Reshaping a nanobody against phospholipase A2

The target was a phospholipase A2 from a jawed vertebrate: YQKSHERVFLFVCLFLMGAVEASDNPRAVWQFRKMILCTLPNSDPVKDFNDYGCYCGIGGSGTPVDEVDRCCETHDRCYRTAKKMKECNRILDNPYTELYSYKCSGNKITCSSKNNACEKFICECDRRGAMCFATAQYNDKYKDLNTSKYCK

The starting design was a 123-residue nanobody: QVQLQESGGGLVQAGGSLRLSCAASERTFSIYAIGWFRQAPGREREFLAQISIVFGVTYYAESVKDRTTISRDNAKNTVYLEMNNLNADDTGIYFCAASSRPLSSNPERYDYWGQGTQVTVSS

Predicted complex (target, then binder):
Amino acid sequence: YQKSHERVFLFVCLFLMGAVEASDNPRAVWQFRKMILCTLPNSDPVKDFNDYGCYCGIGGSGTPVDEVDRCCETHDRCYRTAKKMKECNRILDNPYTELYSYKCSGNKITCSSKNNACEKFICECDRRGAMCFATAQYNDKYKDLNTSKYCK
Amino acid sequence: QVQLQESGGGLVQAGGSLRLSCAASERTFSIYAIGWFRQAPGREREFLAQISIVFGVTYYAESVKDRTTISRDNAKNTVYLEMNNLNADDTGIYFCAASSRPLSSNPERYDYWGQGTQVTVSS
């Protein structure tokens, strides 16, 4: 059968409408959100993490407000590193292509050994982020935080 | 379907200890976090402790963290709550609950609840 790439191909409209500017690649956010459901199957990754603290979602400045926010800061940095890698040239340009292969078994995420150097790096960024969210305590008061006021 | 059952409640003397068990289905024990809450008469449910089953990460309410331990036994699909130095304010119904959402002390973030077990602390 075809790669899952085609089934995923058409469903990034929500991401584009959200105007994700913290990353130049909305596809990375989309596949990451899908991976989060491996460890948090009843979460709503868009609702829970797209606008949280100083680093989760659009933008990224100031001191992270808690451990969830620190997960996002670390993930943002991981992607910035990937953008600088020679092996990642052009792979981050297409928002509708799956970047890497992984397996979800139970709540365990395994990045495929068949990923190339760039795909492996990005998959690991996402795996660590998903596991970070699964173990960090979520504080509802930081959802939709006023970042211009509190993220200096 | 997620199923949770508490046990180990009853009458305890002040200054004593309690050890509650939360028996969980295998499905719950592989992908969910378990939290313990209590409800005193006339009060809202109060968060006590939680454990991420797969990762073993624990969180405690500040008011009880110095006398409370949450732990797991993977072989028995059971989570335990131990609490020492009990007083009358610890009287109430104790619930275990499960969530596959981000971990939280907010009871509204827990999707599945046991029926509760009564703990009564006598002077």

Residues are numbered sequentially along each chain, without an antibody numbering scheme. All structures and effects on binding were computed, and none was measured.

The nanobody leaned on all three binding loops. In CDR1, I31 rested against the target's G106 and N107, while F55 in CDR2 covered the target's helical M131, A134 and T135. In CDR3, S100 hydrogen-bonded to the target's N42, P102 nestled among its L40, D48, F49 and Y138, and R109 formed salt bridges with its D48 and D140. Each round made substitutions in the working design, the best nanobody up to that point.

1. A33P, F55G and S100A together decreased predicted affinity. Glycine gave up the ring's contacts with the target's M131, A134 and T135, and alanine lost serine's hydrogen bonds to the target's N42. Position 33 had no stable contact either way. Either loss could have mattered, and the starting design was kept.

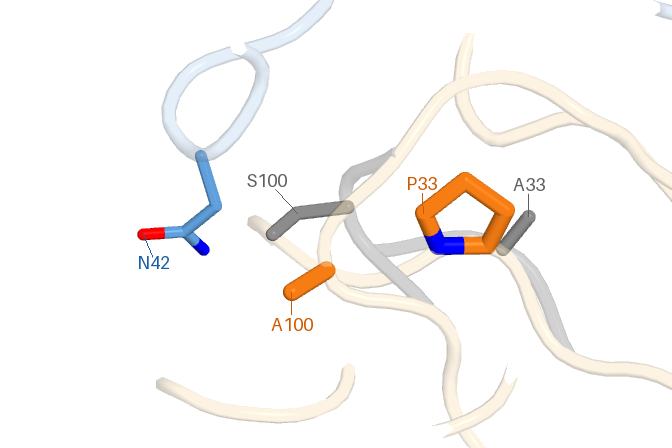
S100A and A33P with the target's N42, the old binder laid onto the new pose; old side chains are gray, new ones orange and target residues blue. Dashes in these pictures mark polar contacts in a single prediction; the discussion ignores those that don't recur across predictions.

2. With S104G alone, in CDR3, predicted affinity fell sharply, and no binding pose could be modelled with confidence. The serine had only grazed the target's Q137, Y138 and D140, so contacts explain little. Glycine may have made the loop too flexible.

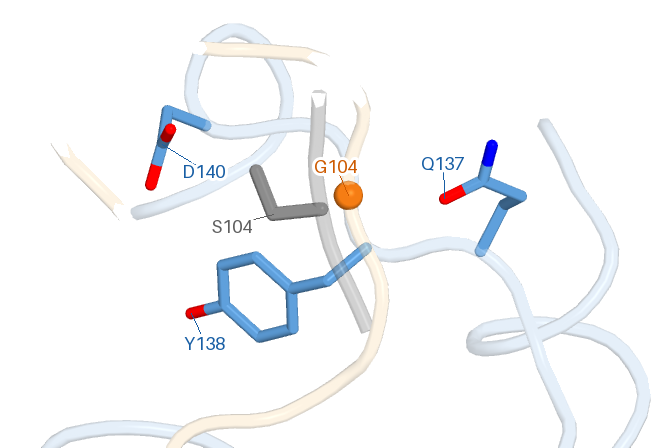
S104G with the target's Q137, Y138 and D140.

3. Y32I, S100A and D111N left predicted affinity about level. I32 settled against the target's P41, A100 touched the target's N42 without hydrogen bonding, and N111 lost the aspartate's faint contact there. Serine's hydrogen bonds looked dispensable in this combination, though gains and losses may have cancelled. The set was not adopted.

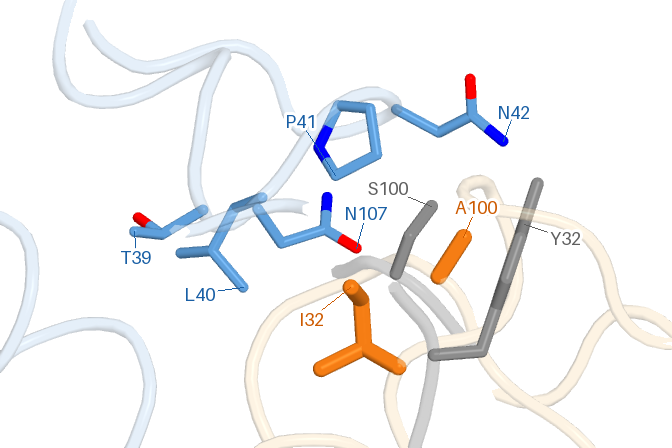
S100A and Y32I with the target's T39, L40, P41, N42 and N107.

4. I31L and F55Y increased predicted affinity and became part of the working design. Tyrosine kept the ring against the target's M131, A134 and T135 and added a hydrogen bond to the backbone of its N107, which L31 only brushed. Elsewhere, the binder's Q50 gained a hydrogen bond and Y59 lost one. The new hydroxyl is a plausible contributor, but neither substitution was tested alone.

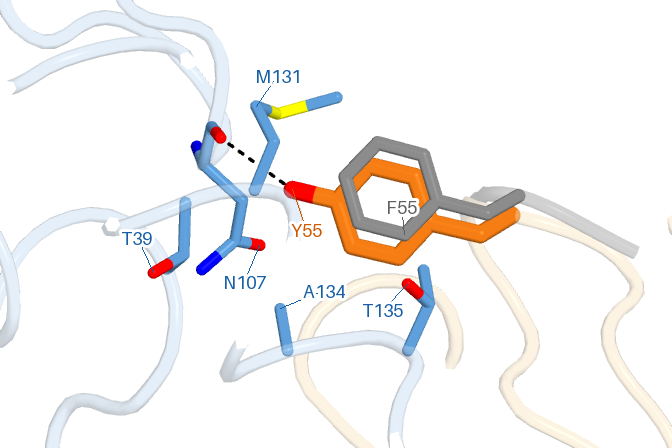
F55Y with the target's T39, N107, M131, A134 and T135.

5. S30F and R109Y brought a large decrease in predicted affinity, leaving no reliable pose. Tyrosine could not replace arginine's salt bridges to the target's acidic D48 and D140. That is a likely cause, although the bulky F30 replaced a serine near the target's N107 and may have contributed.

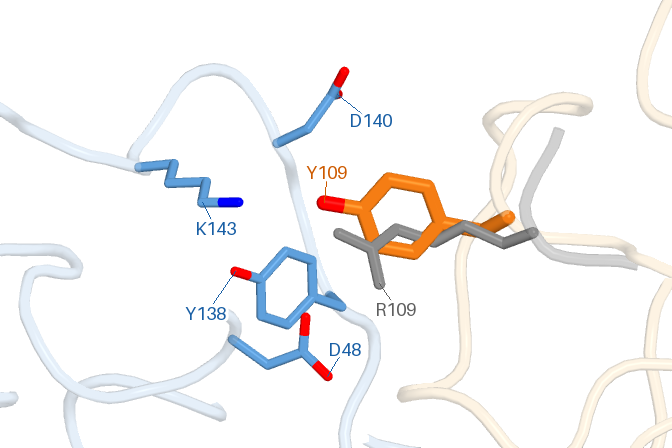
R109Y with the target's D48, Y138, D140 and K143.

6. The single substitution D111L, in CDR3, cut predicted affinity steeply. In the working design, this aspartate hydrogen-bonded to the target's N42, which a leucine side chain cannot do. The binder's S100, R101 and P102 also lost contacts with the target's N42 and S43, suggesting that a polar residue here helped seat the loop.

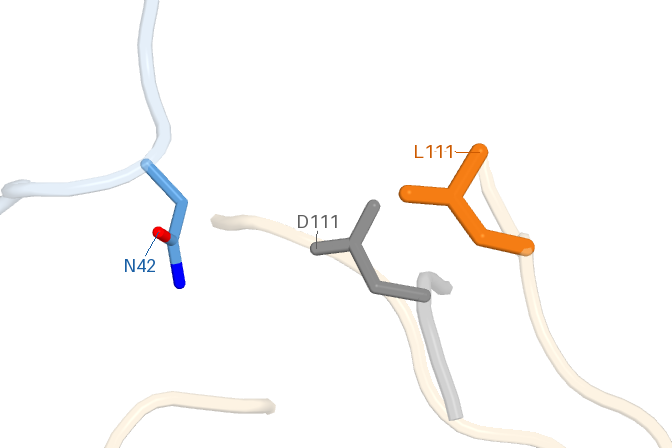
D111L with the target's N42.

7. After S104Y and R109K, predicted affinity dropped heavily. Y104 lay against the target's Y138, but lysine bridged only to the target's D140, giving up D48 and Y138. Arginine's broad, flat charged group is probably better at spanning two acids, though the larger residue at 104 may share responsibility.

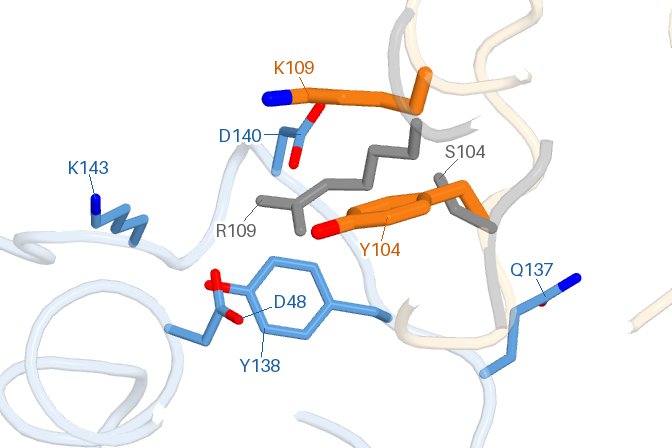
R109K and S104Y with the target's D48, Q137, Y138, D140 and K143.

8. R101G raised predicted affinity and was carried forward. Arginine had rested on the target's N42, whereas glycine only skimmed its L40, N42 and S43. The binder's S100 and P102 lost some contacts, but Y59 gained hydrogen bonds to the backbone of the target's T135 and Q137. Removing a long side chain with no salt bridge may have let the nanobody settle differently.

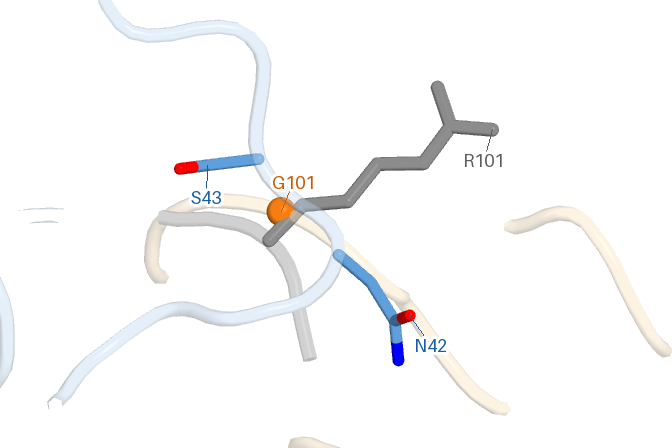
R101G with the target's N42 and S43.

9. Combining Y32L, N106L and R109G greatly decreased predicted affinity, and the pose became uncertain. Y32 had made no lasting contact, but the other two substitutions removed both of the binder's polar links to the target's D140, plus the salt bridge to its D48. Leaving those acids without partners was probably costly.

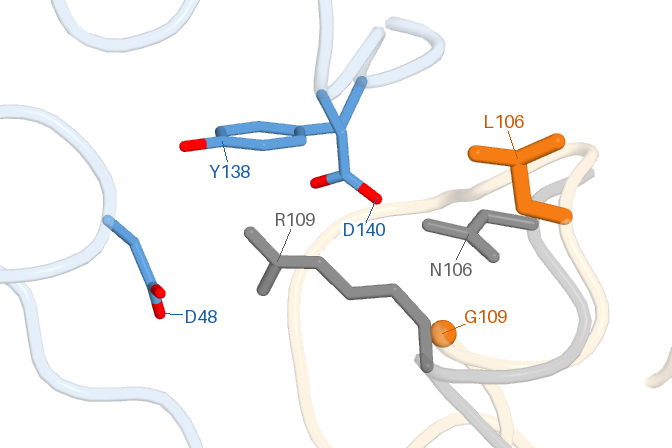
R109G and N106L with the target's D48, Y138 and D140.

10. Predicted affinity fell a long way with Y55T. Tyrosine had spanned the target's M131, A134 and T135, while the short, branched threonine reached only T135. Reach along this helix appeared to matter.

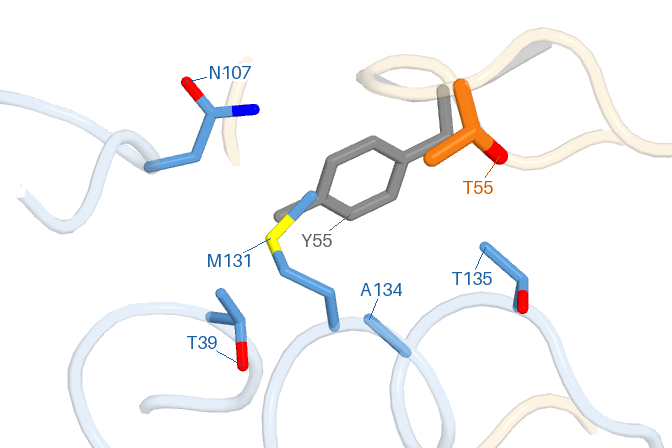
Y55T with the target's T39, N107, M131, A134 and T135.

11. Y55P also decreased predicted affinity. Proline held no stable contact with the target's helix, and the binder's Y59 lost its hydrogen bond to the target's Q137, although I53 picked up the target's N107. The contacts do not explain why proline cost less than threonine.

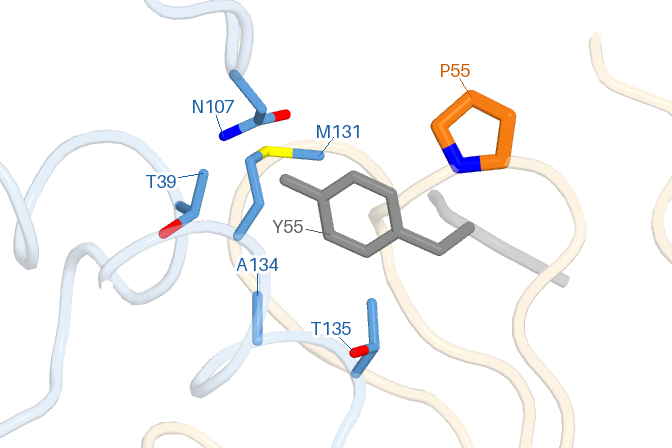
Y55P with the target's T39, N107, M131, A134 and T135.

12. L31I, V54I and R109K produced a steep decline in predicted affinity. Both isoleucines met the target's N107 much as their predecessors had. Lysine again kept the salt bridge to the target's D140 while losing D48 and Y138, making it the likeliest cause and suggesting that positive charge alone was not enough.

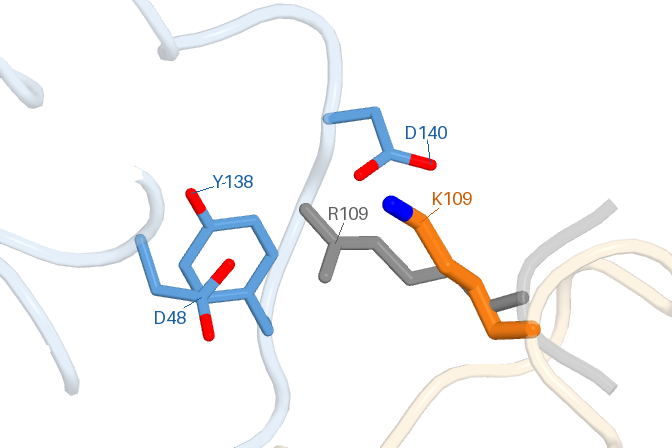
R109K with the target's D48, Y138 and D140.

13. With L31G, Y55E and Y59H, predicted affinity increased, and all three entered the working design. The backbones of G31 and S30 formed hydrogen bonds to the target's N42 and N107, respectively, and Y32 came to rest on N42, as though the smaller residue let CDR1 approach. E55 retained only the target's M131. H59 kept a hydrogen bond to the target's T135 backbone and lay against its Q137. No single substitution can take the credit.

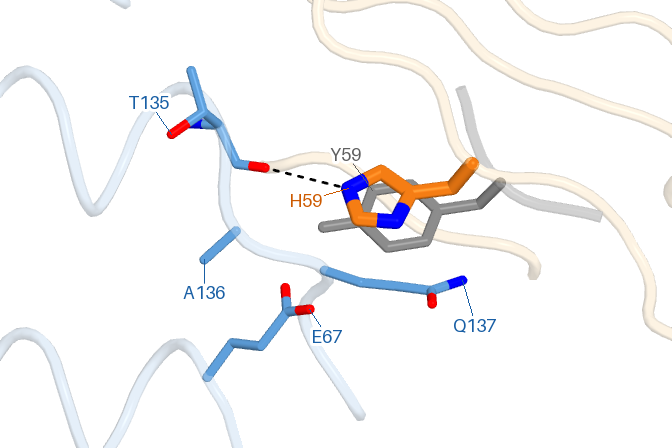
Y59H with the target's E67, T135, A136 and Q137.

14. P102V made little difference to predicted affinity. Valine, similarly compact and nonpolar, occupied the same spot against the target's D48, F49 and Y138. The binder's S100 and D111 regained hydrogen bonds to the target's N42 while CDR1 lost its new ones. Proline stayed in the working design.

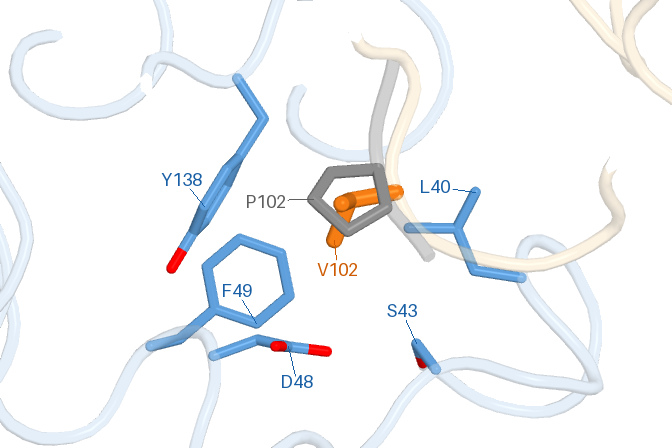
P102V with the target's L40, S43, D48, F49 and Y138.

15. P102G and S104R decreased predicted affinity substantially. R104 formed salt bridges with the target's D48 and D140, but glycine vacated the spot against D48, F49 and Y138, and the binder's R109 slipped off Y138. The extra salt bridges apparently could not offset lost packing or an altered loop shape.

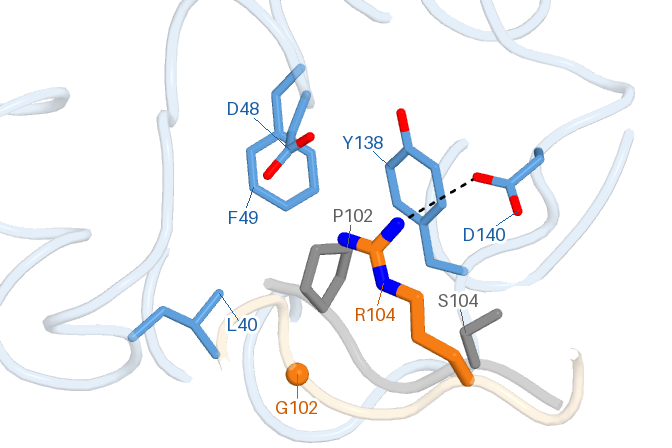
S104R and P102G with the target's L40, D48, F49, Y138 and D140.

16. Y32G and S104E sent predicted affinity far down, with no trustworthy pose. Glycine removed the ring resting on the target's N42, and glutamate placed a negative charge near the target's D140, where repulsion would be expected. Either could have been responsible.

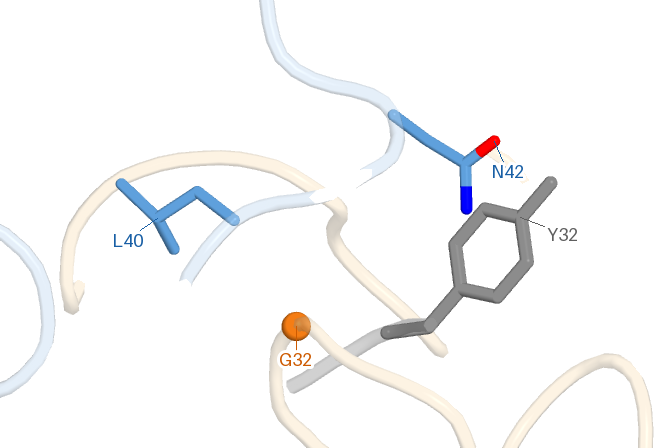
Y32G with the target's L40 and N42, the variant laid onto the earlier design's pose.

The best design overall came from round 13 and differed from the start by I31G, F55E, Y59H and R101G. Its predicted affinity was far higher, and its interface was modelled with confidence: QVQLQESGGGLVQAGGSLRLSCAASERTFSGYAIGWFRQAPGREREFLAQISIVEGVTHYAESVKDRTTISRDNAKNTVYLEMNNLNADDTGIYFCAASSGPLSSNPERYDYWGQGTQVTVSS

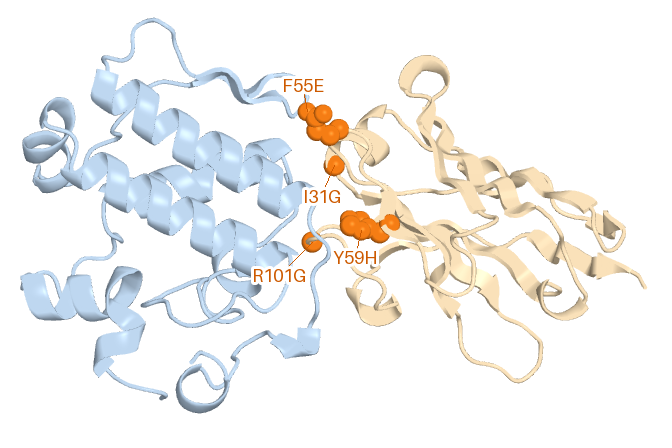
The final complex, with the target pale blue, the binder pale orange and side chains that differ from the start as orange spheres.

Against this target, the predictions favor arginine at binder position 109, bridging the target's D48 and D140, with N106 offering D140 a hydrogen bond. Every variant lacking that arginine fared much worse, though each carried other substitutions too. They also favor a compact nonpolar residue at 102, proline or valine, against the target's F49 and Y138, next to L103, whose backbone pairs with that of Y138.

In CDR2, the predictions favor a side chain at 55 long enough to reach the target's M131, as phenylalanine, tyrosine and glutamate did, and a hydrogen-bonding ring at 59 beside the target's T135 and Q137. Near the target's N42, they favor glycine at 101, a polar residue at 111 and, less certainly, glycine at 31. The substitutions to avoid, going by these models, are short residues at 55, leucine at 111 and the tested replacements for S104, a serine that hardly touched the target yet was never changed without a large predicted loss.